Substitutions in a minibinder against a Rhizopogon GOLD domain protein

The site on this GOLD domain-containing protein from Rhizopogon spread across a helix, several strands and their loops, with greasy side chains lying among polar and charged ones. That posed an awkward chemical problem, because covering nonpolar surface pays only if the polar groups buried along with it find partners to replace water. All structures and outcomes here were model predictions, and experiments might show something different.

The target sequence was: MTPLLQLLESQPYPDQNMLPATDIYNLANAARPSQYVSCMGFKIVGKDFTFEPVDEWRVEFHEGSIVTFELNRRRQSSGLYVSFKDGSLIVSEDAFAFSIKEDSPAGTYVIGIPNTEDVWATLSWDNNTPVIVQSHPDPHGPHPTTQLWLFEKVCRC

The 94-residue minibinder started as: GYEYTIEDAQVNRVLNTLILKFYVRVTTPDGRERELAVKLFANVDADGDVSDIEVAVNSDSPEFKAAAEAYIDENRDEYKADMRKLVKRYRAAQ

Backbone model:
Amino acid sequence: MTPLLQLLESQPYPDQNMLPATDIYNLANAARPSQYVSCMGFKIVGKDFTFEPVDEWRVEFHEGSIVTFELNRRRQSSGLYVSFKDGSLIVSEDAFAFSIKEDSPAGTYVIGIPNTEDVWATLSWDNNTPVIVQSHPDPHGPHPTTQLWLFEKVCRC
Amino acid sequence: GYEYTIEDAQVNRVLNTLILKFYVRVTTPDGRERELAVKLFANVDADGDVSDIEVAVNSDSPEFKAAAEAYIDENRDEYKADMRKLVKRYRAAQ
Repeated sequence: MTPLLQLLESQPYPDQNMLPATDIYNLANAARPSQYVSCMGFKIVGKDFTFEPVDEWRVEFHEGSIVTFELNRRRQSSGLYVSFKDGSLIVSEDAFAFSIKEDSPAGTYVIGIPNTEDVWATLSWDNNTPVIVQSHPDPHGPHPTTQLWLFEKVCRC
Repeated sequence: GYEYTIEDAQVNRVLNTLILKFYVRVTTPDGRERELAVKLFANVDADGDVSDIEVAVNSDSPEFKAAAEAYIDENRDEYKADMRKLVKRYRAAQ
């Protein structure tokens, strides 16, 4: 039995019927799980973690399935957030309250603009491809994996 | 020689892909140390068999990245066997 299996067996399987706890995460796209939500200047991009360190986000979950994302630097608050302006995700000192919903498969999440059908997606495997906001192609059908996100804990503090 | 410790492991599944994320603490023979994020990806078929593992190591140091990759490569068959055990346990618990 490897040390990896020992660590995994000691952990309970997460309860997928609830939102994650407020904590610090890396955010991976489910279609390309080596691509992480990161900053490039004031843009929000999918950064390939095999090329360079990816950003960490202090993620706060609020009532009404609302979430904010603050850039975390050296485990400290930065005062910089993922925000939304003129149809694009940006880095800003003004936080934006995004909607969040667990989707299928369990443990994946849709992040979107409240009261719209518009959701976060990445459409390319290229490093530093923009994280975009797009309409869900079938509001009654499953979301494509490009619109699904994984919250990966950075620290178990 | 080089020393290795695996920490903070977690598992996710997206469709038929099993994703393991963990950290490897690598210590060089002269005592330098870094903690590197590692991801393993494998496909799981209907019989519970696991494909070849794809490895991603996050480091800006060629020395530490190569050391972590070598450690993972040396243990590939053991990681595949462990993944098969995990799949079997999850399916039996359904």

Each variant was made from, and compared with, the best design so far, which I call the parent sequence. The starting design could not be placed on the target with any confidence.

The first variant carried T17W, in the binder's second strand, where Thr17 had no contacts that could be assigned. It seemed to leave predicted affinity about where it was, and the parent sequence stayed. The position of the binder remained uncertain, so a large aromatic ring here was apparently not enough to anchor it.

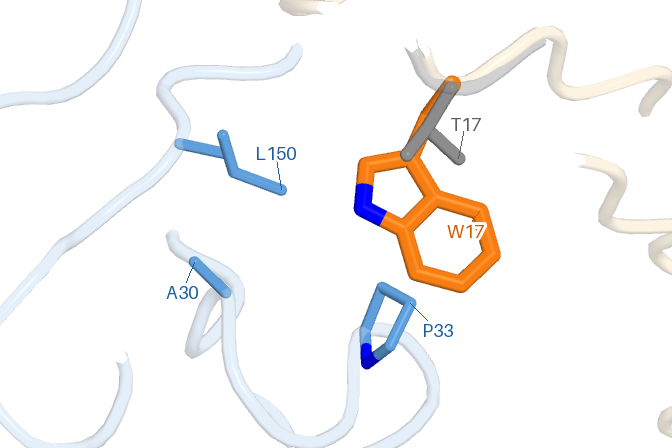
Binder substitution T17W with target Ala30, Pro33 and Leu150; in all close-ups the old side chain is gray, the new one orange and the target's residues blue. In every panel, a dashed line is a polar contact in that particular model; the description keeps to bonds found in a majority of the models.

Next came A9F in the binder's first strand and K21V in its second, neither old residue having a known partner. Swapping these in gave a weaker predicted binder, and they were dropped. Both made the strands more hydrophobic, but with no dependable model of the complex, contacts could not explain the loss.

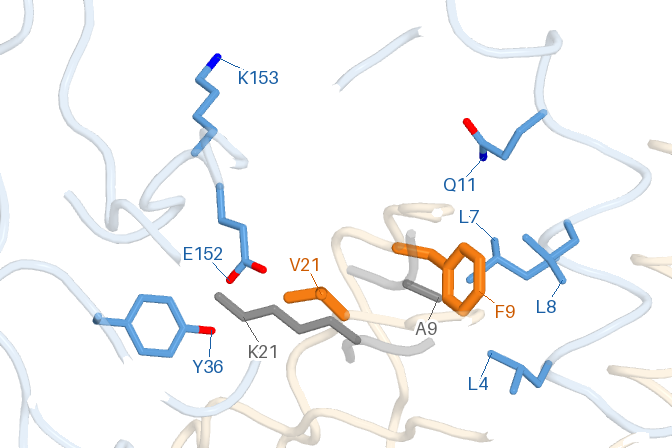
Binder substitutions A9F and K21V with target Leu4, Leu7, Leu8, Gln11, Tyr36, Glu152 and Lys153.

K39N, in the third strand, was paired with Y79N, in the binder's helix, again at positions with no assignable contacts. Computed affinity decreased relative to the parent sequence, which was retained. The variant had given up a positive charge and an aromatic ring, but it found no settled position on the target, and I could not say which mattered.

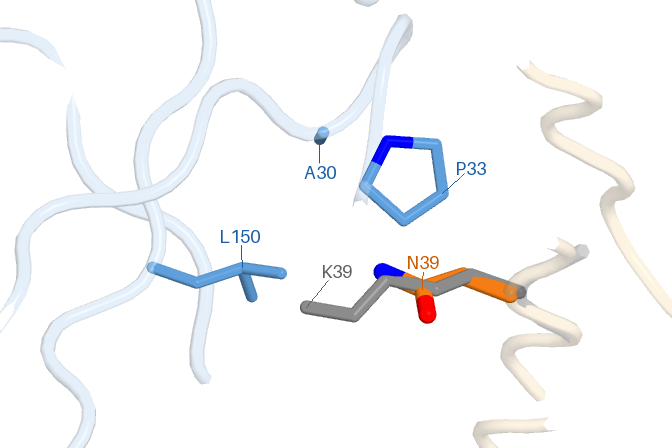
Binder substitution K39N with target Ala30, Pro33 and Leu150.

D8M and F22M placed methionines in the first and second strands, where the partners of Asp8 and Phe22 were likewise unknown. The modelled interface was plausibly far more stable, and this variant became the parent sequence. The binder now took up a definite position, with its Met8 lying against target Lys153, Val154 and Cys155, while its Met22 made no consistent contact. A flexible, nonpolar side chain probably suited that stretch better than a short carboxylate, which is costly to strip of water. Met22 could still have helped through the binder's own packing.

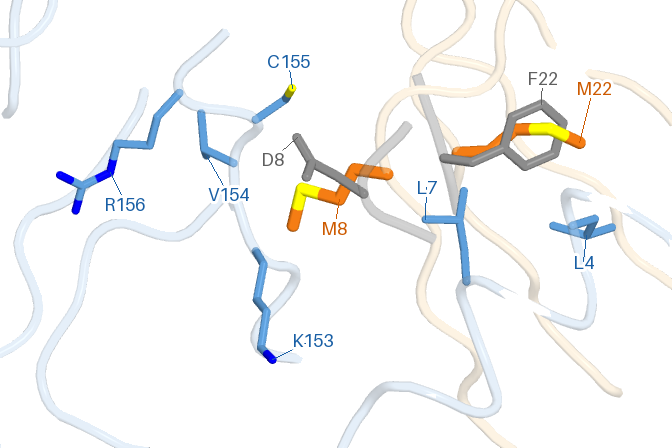
Binder substitutions D8M and F22M with target Leu4, Leu7, Lys153, Val154, Cys155 and Arg156.

Y23K and E35R addressed the same patch from the second and third strands. Binder Tyr23 had rested on target Val154 and Cys155, and binder Glu35 on Cys155. Introducing the pair greatly decreased predicted affinity, and it was discarded. The complex was no longer well defined. Losing the ring over a nonpolar patch was a likely cause, as was adding positive charge near target Lys153 and Arg156, but the two substitutions were not separated.

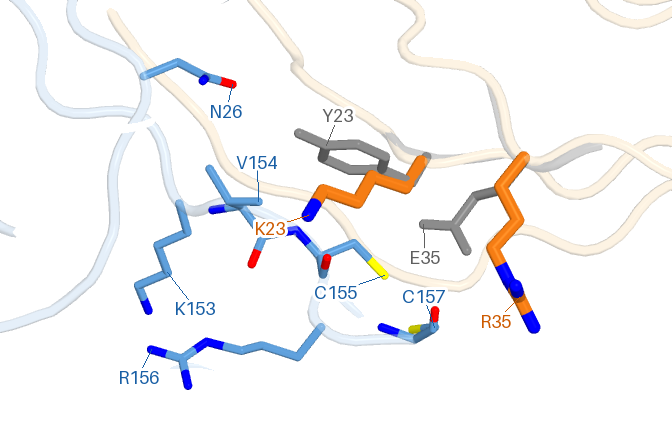
Binder substitutions Y23K and E35R with target Asn26, Lys153, Val154, Cys155, Arg156 and Cys157.

M8D restored the original aspartate, together with R91A in the helix. Binder Met8 had covered target Lys153 to Cys155, whereas binder Arg91 had no lasting contact. This appeared to leave predicted affinity far lower, so the parent sequence stood. The binder again lacked a reliable placement even though Met22 was still present. That pointed to Met8 as the main source of the earlier gain, with the caveat that R91A might have done harm of its own.

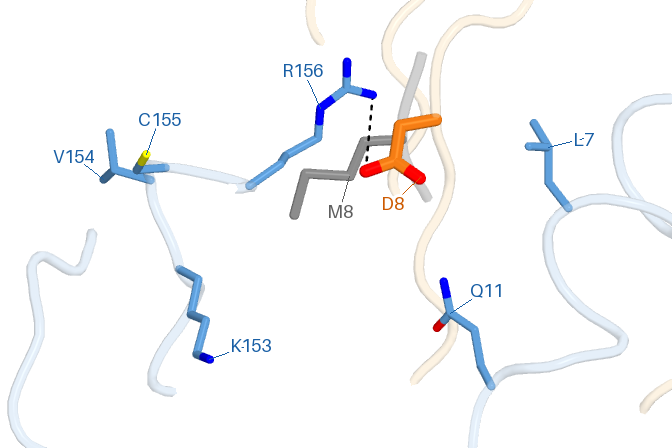
Binder substitution M8D with target Leu7, Gln11, Lys153, Val154, Cys155 and Arg156.

Q10Y and V14F put aromatic rings on the first strand. Binder Gln10 had hydrogen-bonded to the backbone of target Phe151 and Lys153, and binder Val14 had touched Ala30 and Leu150. The swap produced a much weaker binder in the prediction and was not kept. No trustworthy contacts remained. A glutamine amide can both donate to and accept from an exposed backbone, in a geometry that tyrosine probably could not copy, and phenylalanine may have fitted poorly in the place of valine.

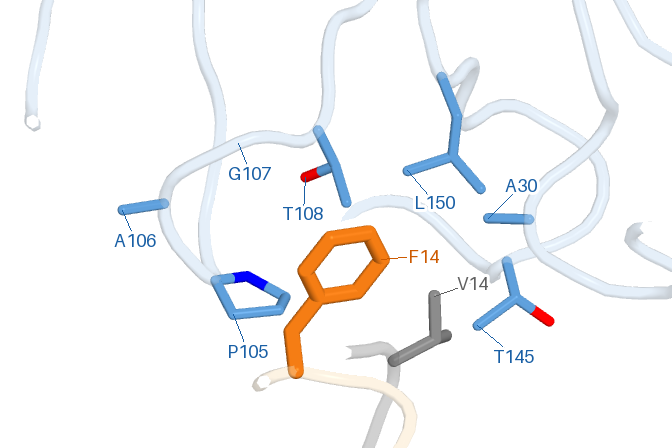
Binder substitution V14F with target Ala30, Pro105, Ala106, Gly107, Thr108, Thr145 and Leu150.

Q10H was then combined with K39N. Binder Gln10 held the target backbone as before. Binder Lys39 formed a salt bridge with target Glu152, hydrogen-bonded to Tyr36 and the Pro33 backbone, and lay along Phe49. Predicted affinity fell steeply against the parent sequence, which remained in place, and the model lost its defined binding position. Lysine had supplied both a hydrocarbon stem for the ring and a charged tip for the oxygens. Asparagine, short and neutral, could presumably do neither job, though the histidine may have shared the blame.

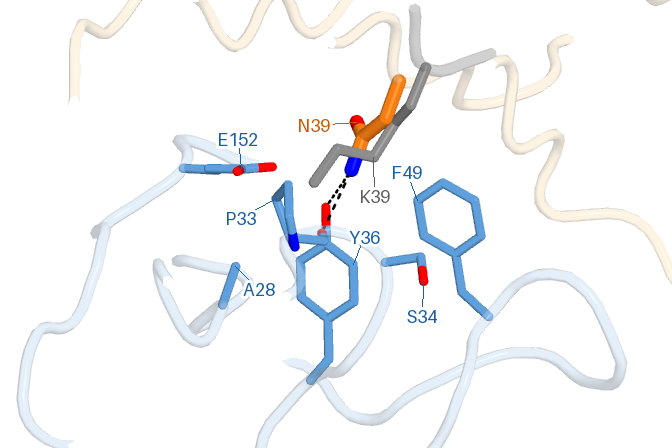
Binder substitution K39N with target Ala28, Pro33, Ser34, Tyr36, Phe49 and Glu152.

A9G and Y90F each trimmed a side chain. Ala9, in the binder's first strand, had sat against target Leu8 and made a backbone hydrogen bond to Gln11, while Tyr90, in its helix, had leaned on target Tyr13. The interface was predicted to be far less stable, and both substitutions were set aside. The binder could not be positioned reliably. Glycine removes a methyl group and loosens a strand, which might have cost both contacts of Ala9, but an effect of the missing tyrosine hydroxyl could not be excluded.

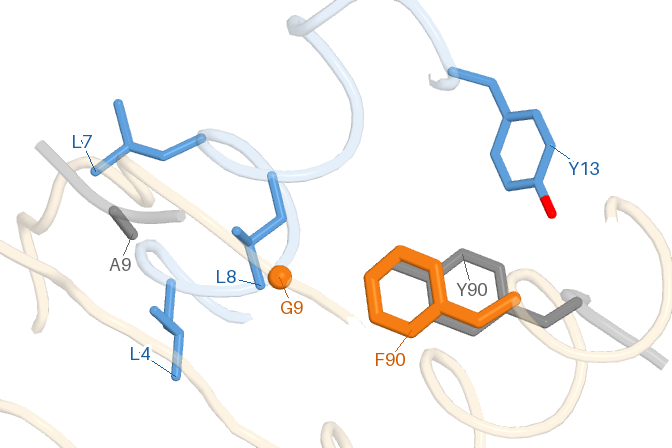
Binder substitutions A9G and Y90F with target Leu4, Leu7, Leu8 and Tyr13.

R13L lay in the first strand and S59N in a loop. Binder Arg13 had only grazed target Tyr13, Pro105, Ala106 and Thr108, and binder Ser59 had no persistent partner. Introducing them increased computed affinity, and the variant became the parent sequence. Leu13 merely brushed target Pro105, but Asn59 made a backbone-to-backbone hydrogen bond with target Phe49 and settled against Phe51. Elsewhere, binder Val14 moved from Leu150 toward Pro105, Lys39 gained packing with Pro33 as Ile19 lost it, and Asn58 gave up a hydrogen bond to the Phe49 backbone. Asparagine may have favored a loop shape that met the target's main chain better, although neither substitution was tested alone.

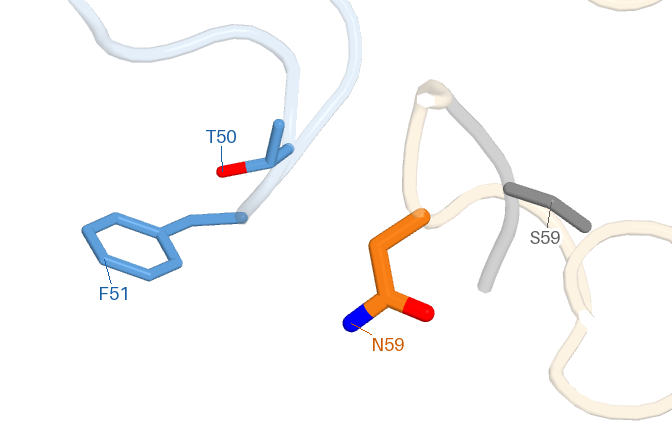
Binder substitution S59N with target Thr50 and Phe51.

K21H and N58W altered the second strand and the same loop. Binder Lys21 had lain against target Glu152 in a salt bridge, and binder Asn58 had touched Phe49. The pair seemed to lower predicted affinity and was not carried forward. His21 stayed beside Glu152 and hydrogen-bonded to the Lys153 backbone, but the salt bridge was gone. Trp58 left Phe49 for Phe51, Glu52 and Pro53, bonding to the Phe51 backbone. Binder Ile19 and Phe41 gained contacts with Pro33 and Ser34, respectively, while Met8 lost Val154, Glu35 lost Cys155 and Lys39 lost its bond to Pro33. The new surface apparently did not repay the lost charge pairing and disturbed contacts.

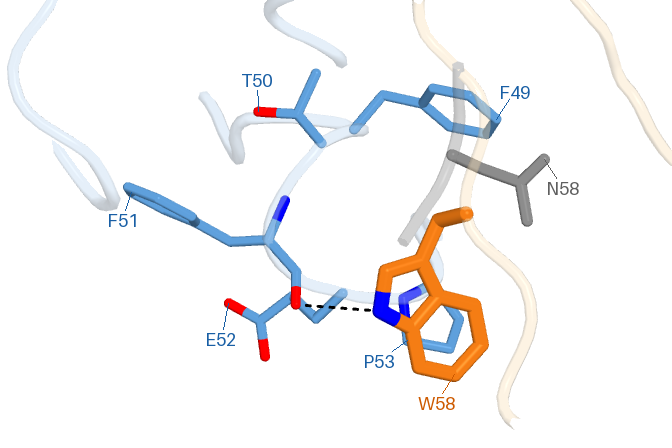
Binder substitution N58W with target Phe49, Thr50, Phe51, Glu52 and Pro53.

K39Y and N59L replaced two polar residues around target Phe49. Binder Lys39 had engaged it along with Pro33, Tyr36 and Glu152, and binder Asn59 had bonded to its backbone and touched Phe51. Swapping them in left a far weaker predicted binder, so the parent sequence was unchanged. The model offered no firm arrangement of the complex. Tyrosine, like asparagine before it, could not form the salt bridge, and leucine may have changed the shape of the loop.

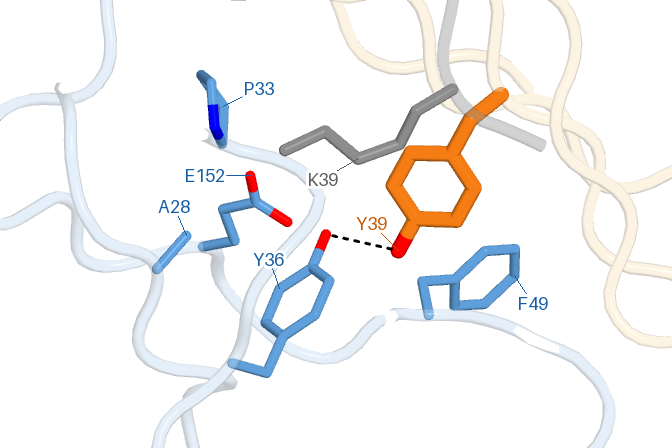
Binder substitution K39Y with target Ala28, Pro33, Tyr36, Phe49 and Glu152.

M8Q and K21N put amides in place of binder Met8, which covered target Lys153 to Cys155, and binder Lys21, which paired with Glu152. Modelled affinity decreased, and the variant was dropped. Gln8 kept Cys155 and hydrogen-bonded to the Lys153 backbone but no longer packed against Val154. Asn21 touched Glu152 and made a neutral hydrogen bond to it, and binder Ile19 regained Pro33. Hydrogen bonds were probably an inadequate exchange for nonpolar burial and a salt bridge.

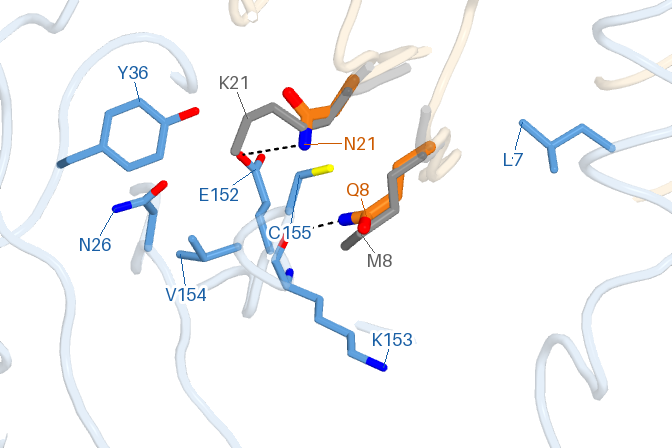
Binder substitutions M8Q and K21N with target Leu7, Asn26, Tyr36, Glu152, Lys153, Val154 and Cys155.

N58M was made alone, at the loop position where binder Asn58 rested on target Phe49. The computed interface was plausibly more stable, and this became the parent sequence. Met58 kept the same partner, and binder Ile19 recovered its contact with Pro33. The gain belonged to this substitution, probably because a pliable thioether suits an aromatic ring better than an amide does. Unlike the bulkier tryptophan, methionine added nonpolar surface while staying on Phe49.

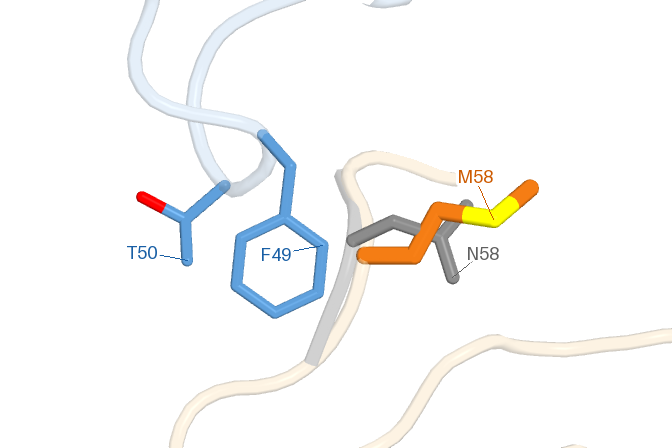
Binder substitution N58M with target Phe49 and Thr50.

Q10H returned, this time with R89S in the helix. Binder Gln10 had bonded to the backbone of target Phe151 and Lys153 and lain against Glu152, while binder Arg89 had only skimmed Leu8, Glu9 and Tyr13. Introducing these sharply decreased predicted affinity, and they were not kept. His10 touched Glu152 and Lys153 and retained the Lys153 backbone bond, but not the one to Phe151. Ser89 just reached Tyr13, and binder Val14 gained contact with Ala30. Since Arg89 had been peripheral, I suspected the lost bond, in keeping with the other replacements of Gln10.

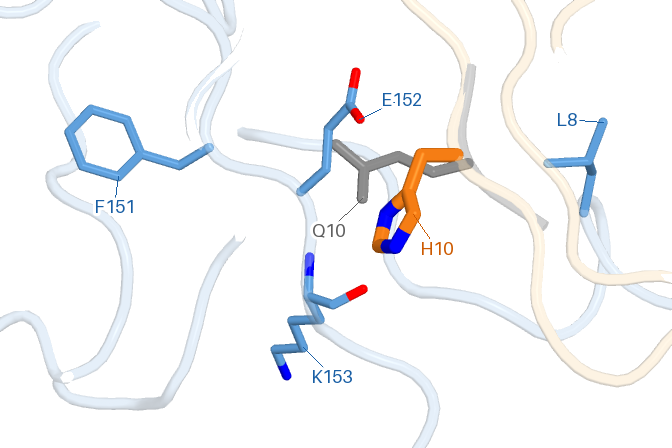
Binder substitution Q10H with target Leu8, Phe151, Glu152 and Lys153.

V14I was paired with the reversion N59S. Binder Val14 had made only glancing contact with target Ala30, Pro105, Thr108, Thr145 and Leu150. Binder Asn59 by now hydrogen-bonded to the backbone of Phe49 and Phe51 and lay against Thr50 and Phe51. Predicted affinity seemed to end up far lower, and the parent sequence was retained. Ile14 grazed the same residues as valine, whereas Ser59 held no stable contact. This suggested that Asn59 was important, without clearing the isoleucine.

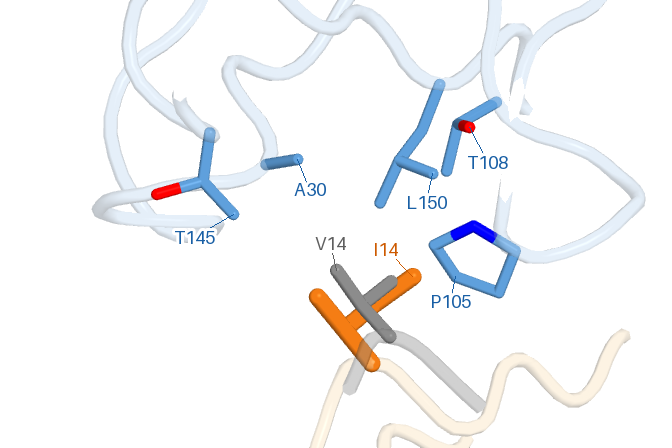
Binder substitution V14I with target Ala30, Pro105, Thr108, Thr145 and Leu150.

V14W was combined with F41M in the third strand. Binder Val14 had those same light contacts, and binder Phe41 had rested on target Pro33. The swap gave a much weaker predicted binder and was discarded. Trp14 pressed against Ala30, Pro105, Thr108 and Leu150, Met41 stayed on Pro33, and the binder's Leu15 lost Thr145. The contacts did not readily explain so large a drop. Tryptophan may have displaced the adjoining loop, or methionine may have covered the proline less well than a flat ring.

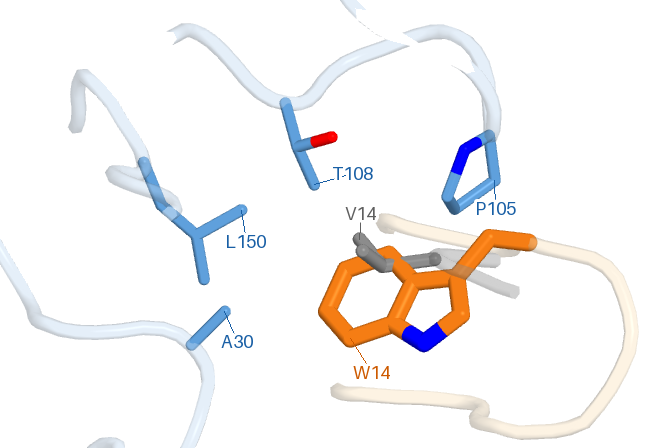
Binder substitution V14W with target Ala30, Pro105, Thr108 and Leu150.

The best design overall was the N58M variant, which also carried D8M, F22M, R13L and S59N. It was predicted to bind far better than the starting design, through a confidently modelled interface.

Its sequence was: GYEYTIEMAQVNLVLNTLILKMYVRVTTPDGRERELAVKLFANVDADGDVSDIEVAVMNDSPEFKAAAEAYIDENRDEYKADMRKLVKRYRAAQ

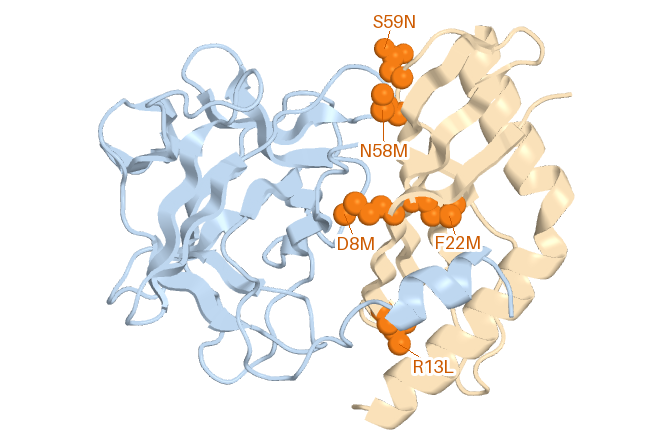
The whole final complex, with the target pale blue, the binder pale orange and the side chains that differ from the start as orange spheres.

For this target, the predictions favored nonpolar cover around a few well-placed polar groups. Binder Met8 and Tyr23 covered target Val154 and Cys155, Met58 lay on Phe49, and Ile19 and Phe41 met Pro33. The target's helical leucines were met by binder Ile6, Ala9, Val11, Leu20, Met22, Tyr79 and Leu86, and its Tyr13 by Tyr90. Among the polar positions, the models preferred glutamine at 10 for the backbone of target Phe151 and Lys153, asparagine at 59 for that of Phe49 and Phe51, and lysines at 21 and 39 for Glu152.

The predictions argued against polar residues at binder position 8, neutral ones at 21 or 39, rings at 10, glycine at 9, anything larger than valine at 14, and added positive charge at 23 and 35. These warnings all came from paired substitutions and remained inferences. Extra contacts tended not to be favored when they came at the cost of an existing salt bridge or backbone hydrogen bond.